# Editing a minibinder against a Streptomycetaceae metal-binding protein

The target is a metal-binding protein from Streptomycetaceae, or possibly one domain of it.

Target sequence: MGSACALLTLAGCSSGDGTGPATTSASSAATGTSPGGTRIVIENFAFSPANLRVRPGAKVTVVNRDSAAHTVTATGDKVFDTGTIGGGATTTFTAPSTAGSYSYLCTIHPNMKGTLVVT

Starting binder: SRYYRMIKEAAKRLLRRVEENPENAEDLWIEAGQDIFDFLKRQGVSNKRIYEMMSEPFLKVRERIEALQ

Co-folded model of the target and the binder:
């Protein structure tokens, strides 16, 4: 008579092999780029995150959630400048290829500022 | 509004300072913007309203700064 101990079972598809649940078999590879790593969100006249870390030459996405227009414009040599980003619009710019800390602001609203850290 | 007129007058004074001292113009623009923002904040004006009132007058000065470079 069949033994329920077809345990070390060779034919059954359902078997407890005595090994505890293998919860480590979750999706194997963490994949994709973190969405927050290359994105600046503008909302309520503020840049988020206030300090964004990116790799040299990374493509940075700017999402304007305000109805007001804004810019992302580096101070000084203006090494990046989105120009006007209309309300609700999304645009991109390329981060500098030289590592460093780059202050930026909105040229429409002088007290709106942030920092892009290229590492 | 009375605050908007004040901002327009401050922007006119800033424009003159920028033209007289172009090598420091961006810093002057930033400092003036911060000072006006802080003043209006102390008067109880909302951030959104402050930014709305400052936008056109300060953008005109910013455009002049960029033309001088």

All structures and binding effects here are computed, not measured.

## Trial 1: E26H and Y51I

Binder E26 touches target T75 and hydrogen-bonds to the G76 backbone, while binder Y51 lies against target F45, H109, N111 and M112. Under these edits, predicted binding is far worse, so the start remains the working design.

The binder shifts, H26 reaches target A74, G76 and K78, and I51 loses M112 and a hydrogen bond to the N111 backbone. Isoleucine probably covers this patch less well than a ring, though either edit could be responsible.

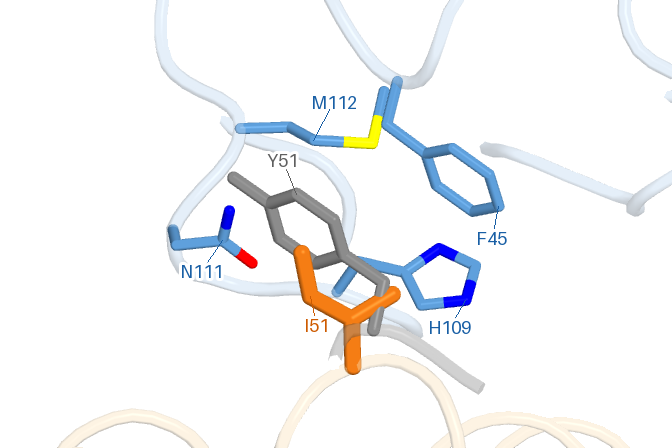
Y51I beside target F45, H109, N111 and M112, with the old side chain gray, the new one orange and target residues blue. These views use one predicted model apiece and draw its polar contacts as dashes; the text follows the consensus of the predictions, so the two can differ.

## Trial 2: Q34H and F58L

Q34, on the binder's second helix, hydrogen-bonds to target N111, and F58, on the third, rests on target P110. The predicted result is a large loss relative to the working design. The variant cannot be placed reliably on the target, so contacts offer no explanation.

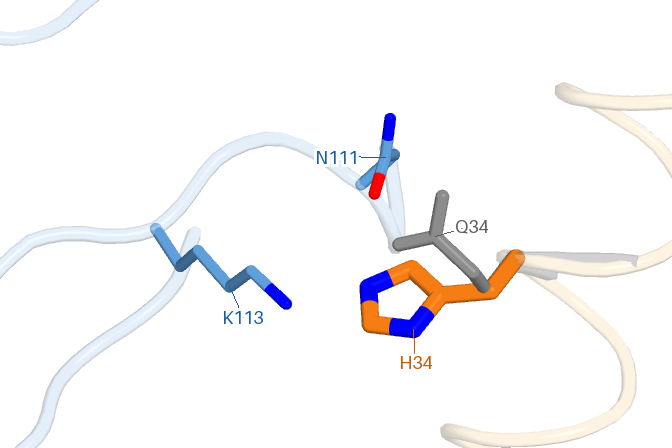
Q34H overlaid on the earlier pose, near target N111 and K113.

## Trial 3: F58Y and R62K

Binder F58 and R62 meet target P110 and T107, respectively. Modelled engagement is reduced, and the pair is discarded.

In a shifted pose, Y58 only grazes target I108, and K62 skims T71, T84, T107 and I108. Trading two firm contacts for glancing ones may explain the loss.

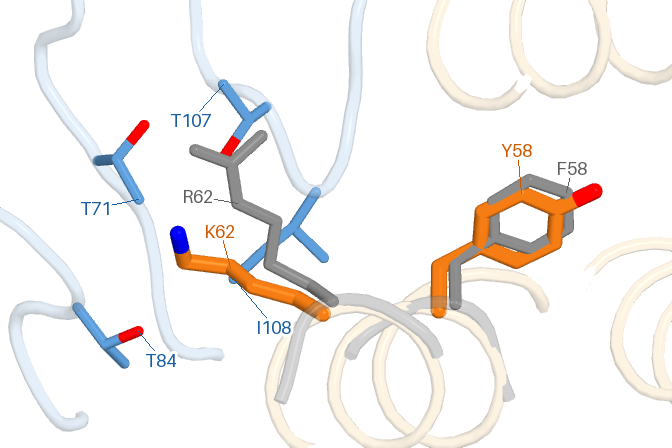
R62K and F58Y near target T71, T84, T107 and I108, with the old binder overlaid on the new pose.

## Trial 4: N24K and D27E

Neither N24, in a binder loop, nor D27, on the second helix, holds a steady contact with the target. This variant is predicted to bind better and becomes the working design.

K24 and E27 make no lasting contact either, so the interface doesn't explain the gain. Glutamate generally suits helices better than aspartate, which might contribute.

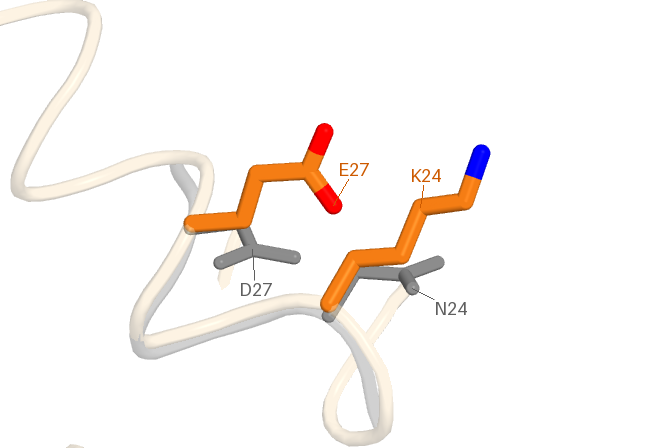
N24K and D27E, with no target residue close enough to draw.

## Trial 5: Q34V and R62Y

In the working design, Q34 now hydrogen-bonds to target K113, and R62 still leans on target T107. With these edits, computed binding is far worse.

Y62 keeps the T107 contact, but V34 hardly reaches target N111, and binder W29 leaves target L105. Valine is a plausible culprit, being short, poor in helices and unable to make side-chain hydrogen bonds.

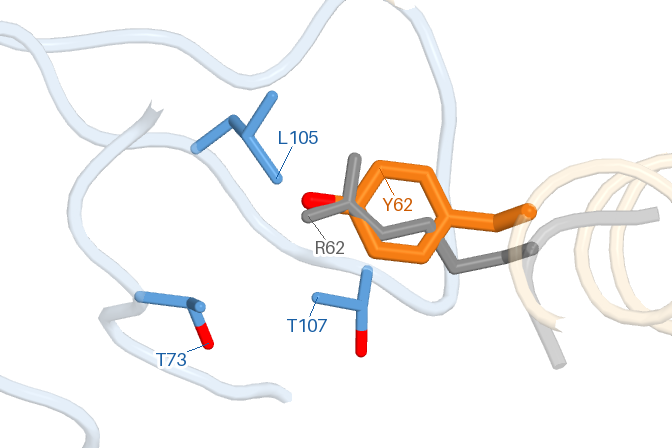
R62Y beside target T73, L105 and T107.

## Trial 6: F37I and Y51Q

Binder F37 sits against target N111, which Y51 also covers along with F45, H109 and M112. The binding prediction shows a large loss against the working design.

I37 still meets N111, whereas Q51 retains only F45. That points to the missing ring at 51, although the edits aren't separated.

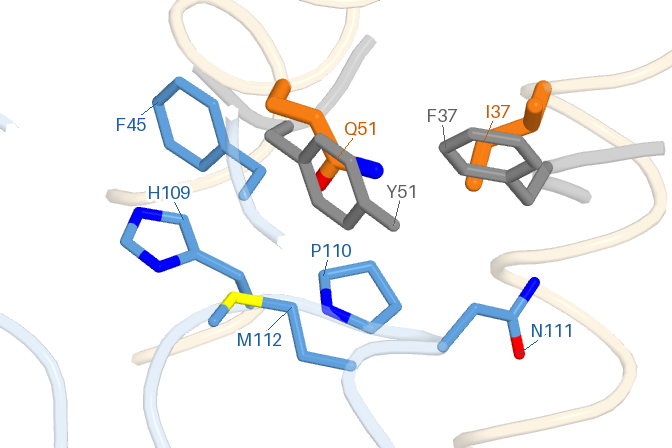
Y51Q and F37I with target F45, H109, P110, N111 and M112.

## Trial 7: Q34R and R62Y

The starting contacts are again binder Q34 with target K113 and binder R62 with target T107. Predicted engagement improves, and both edits carry forward.

Y62 rests on T107, and R34 just brushes target N111. Only position 34 differs from trial 5, so arginine is clearly favored over valine there. With so little contact, helix stability or a long polar side chain may be the reason. The contribution of Y62 isn't isolated.

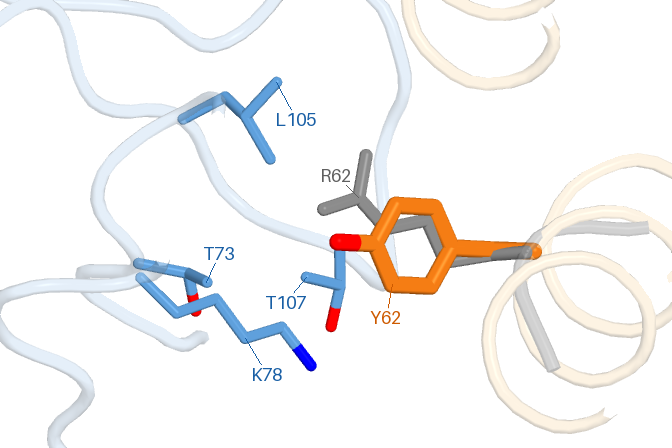
R62Y with target T73, K78, L105 and T107.

## Trial 8: R34Y and E66R

Binder R34 lightly touches target N111, and binder E66 forms a salt bridge with target K78. This variant is one to drop, with far worse predicted binding.

Y34 settles against target N111 and K113, while R66 puts a positive charge beside K78. Turning attraction into repulsion probably hurts, though the tyrosine may too.

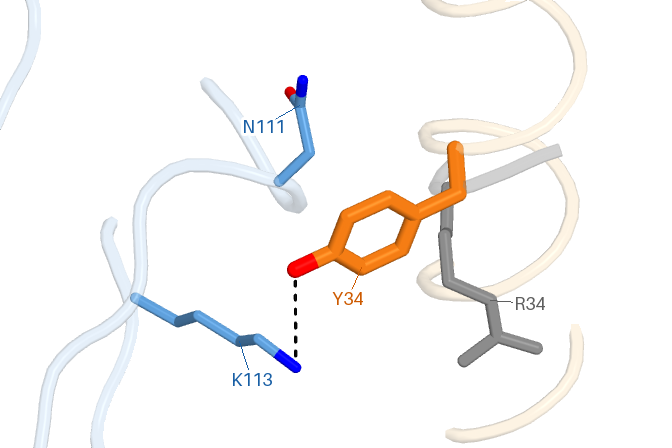
R34Y beside target N111 and K113.

## Trial 9: W29L and E66Q

Binder W29 spans target L105, T107 and P110, and E66 pairs with target K78. Under these edits, modelled binding is better, and both join the working design.

L29 keeps only T107, and Q66 has no stable partner. The binder repositions, however, and its E26 leaves target T75 and G76 to take over the K78 salt bridge, despite nearing target D81. A smaller residue at 29 may let the helices seat more comfortably.

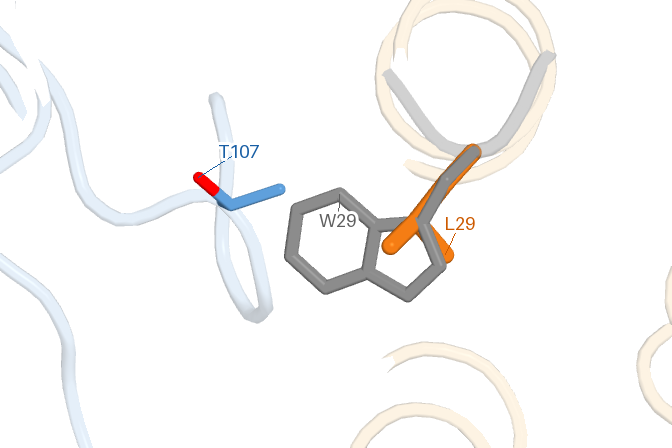
W29L near target T107, with the old binder overlaid on the new pose.

## Trial 10: E52A and S55A

On the third helix, E52 touches target F45 and S55 hydrogen-bonds to target H109. The computed result is a loss of binding relative to the working design.

A52 still meets F45, but A55 only skims target A68, I108 and H109. Losing the serine hydroxyl, and with it the hydrogen bond, is the likelier cause.

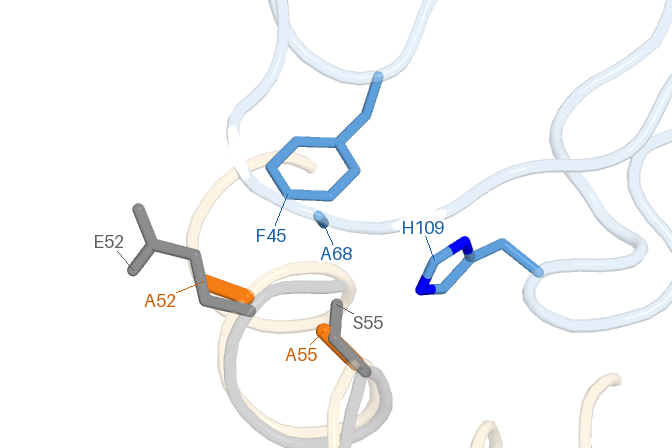
S55A and E52A with target F45, A68 and H109.

## Trial 11: L29Y and Y51I

Binder L29 contacts target T107, while Y51 covers target F45, H109, N111 and M112. Predicted engagement falls sharply.

No dependable pose emerges, so there are no contacts to interpret. Both variants containing Y51I fare badly, which casts suspicion on it without isolating it.

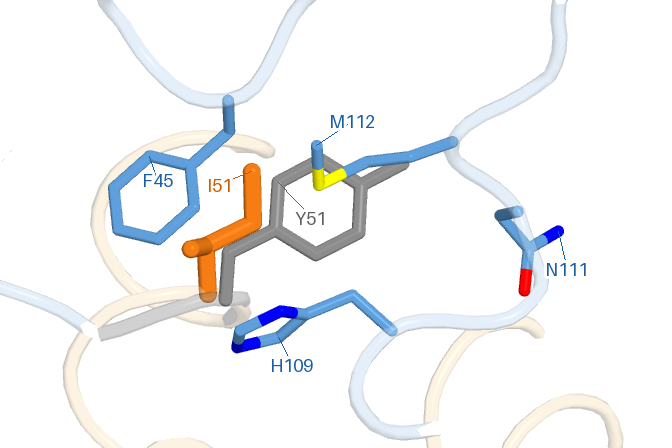
Y51I overlaid on the earlier pose, among target F45, H109, N111 and M112.

## Trial 12: G33Y and D38H

On the second helix, G33 grazes target P110 and N111, and D38 grazes N111. The variant is expected to bind worse and is dropped.

Y33 presses against target H109, P110 and N111, H38 has no steady partner, and binder L29 moves from target T107 to P110. The added bulk may disturb neighboring contacts more than it helps.

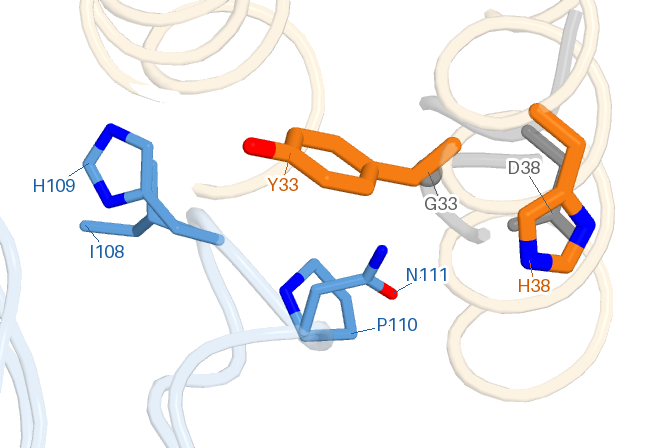
G33Y and D38H near target I108, H109, P110 and N111.

## Trial 13: F58L and Y62L

Binder F58 now only brushes target I108, while Y62 lies across target T71, T84, T107 and I108. With both leucines, predicted binding is essentially unaffected, and the working design stays.

L58 remains peripheral and L62 keeps only I108. New contacts from binder I30, M54 and L59, to target T107, H109 and I108 respectively, may compensate.

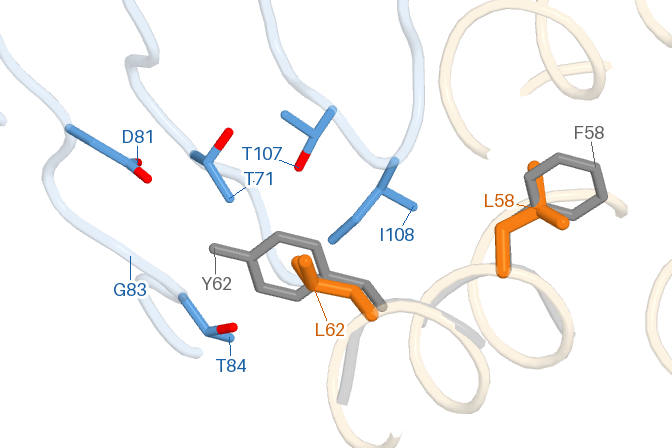
Y62L and F58L with target T71, T84, T107 and I108.

## Trial 14: E26W and R34Q

Binder E26 touches target T107 and forms the K78 salt bridge near D81, while R34 rests on target P110. The binding prediction shows parity with the working design, so neither edit is kept.

W26 scarcely reaches K78, while Q34 touches P110 and hydrogen-bonds to its backbone. That bond, plus relief of repulsion from D81, could offset the lost salt bridge.

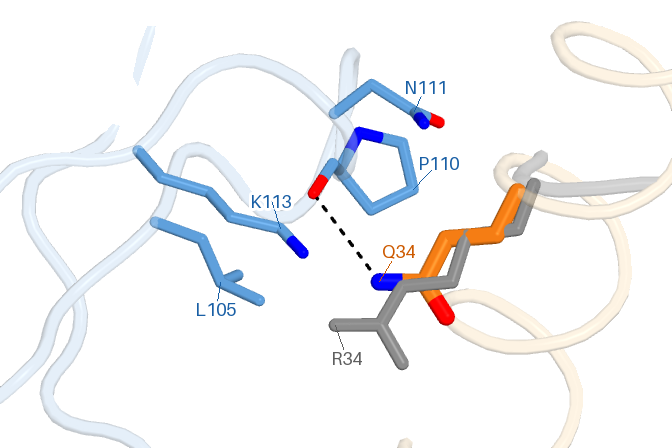
R34Q near target L105, P110, N111 and K113.

## Trial 15: E52V and Y62H

Binder E52 meets target F45, and Y62 covers target T71, T84, T107 and I108. Modelled engagement is comparable to the working design, which is retained.

V52 keeps F45, suggesting that the charge is dispensable. H62 touches T71 and I108 and hydrogen-bonds to T84 and T107, so a polar ring seems to suit these threonines too.

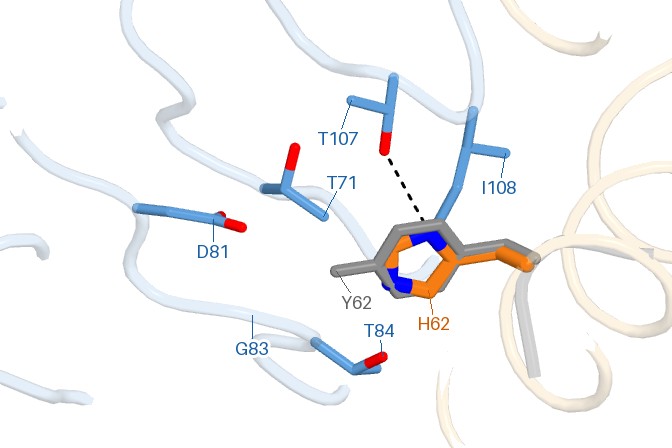
Y62H with target T71, T84, T107 and I108.

## Trial 16: Y51F and F58M

Binder Y51 covers target F45, H109, N111 and M112, and F58 skims target I108. This variant brings no predicted gain or loss and isn't adopted.

F51 preserves all those contacts and a backbone hydrogen bond to H109, while M58 stays marginal. The ring at 51 apparently matters more than its hydroxyl.

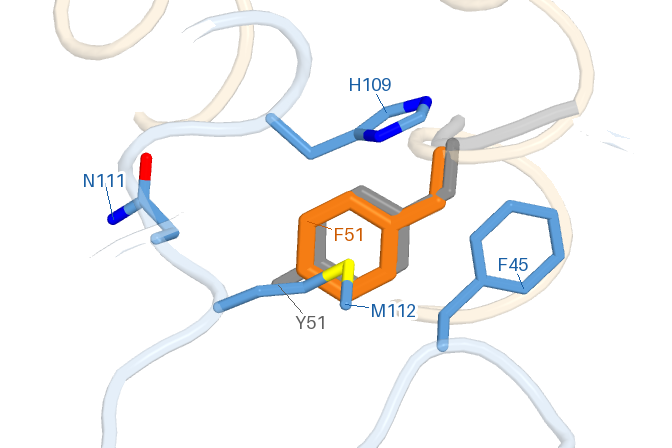
Y51F among target F45, H109, N111 and M112.

## Trial 17: Y51H and S55L

Binder Y51 occupies the same patch, and S55, one helical turn away, hydrogen-bonds to target H109. Under these edits, predicted binding is far worse.

H51 loses target N111 and M112, and L55 exchanges the hydrogen bond for contact with target A68 and A69. The smaller, more polar ring and the bulkier neighbor could both contribute.

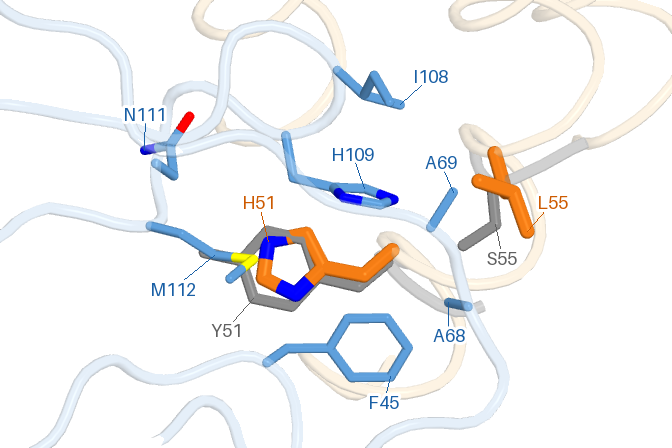
Y51H and S55L with target F45, A68, A69, H109, N111 and M112.

## The final design and what the target favors

The best design comes from trial 9. It carries N24K, D27E, W29L, Q34R, R62Y and E66Q and is predicted to bind far better than the start.

Final sequence: SRYYRMIKEAAKRLLRRVEENPEKAEELLIEAGRDIFDFLKRQGVSNKRIYEMMSEPFLKVYERIQALQ

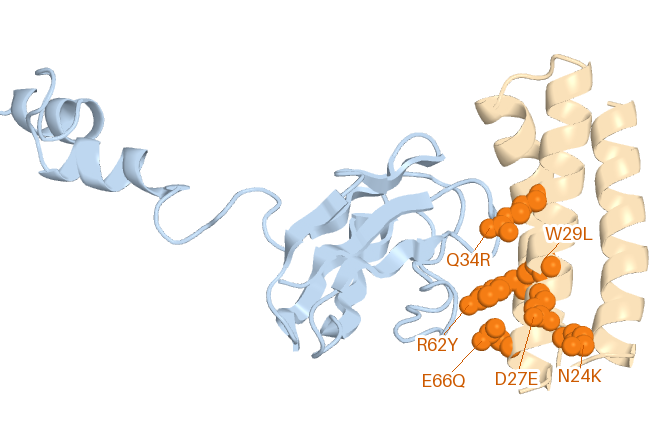
The final complex, with the target pale blue, the binder pale orange and side chains that differ from the start as orange spheres.

Because edits come in pairs, preferences at single positions are mostly inferred. On the binder's third helix, the predictions favor tyrosine or phenylalanine at 51, covering target F45, H109, N111 and M112, and a small hydrogen-bonding serine at 55 facing H109. Position 62 meets target I108 and the nearby threonines and accepts tyrosine, histidine or leucine. Positions 52 and 58 look tolerant in the final pose.

On the second helix, they favor leucine at 29 and a long polar residue, arginine or glutamine, at 34. Binder I30 adds contact with target L105 and P110, and F37 with target N111. The salt bridge to target K78 appears negotiable.

The predictions argue against isoleucine, glutamine or histidine at binder position 51, alanine or leucine at 55, valine or rings at 34, bulk at 33, and a positive charge beside target K78.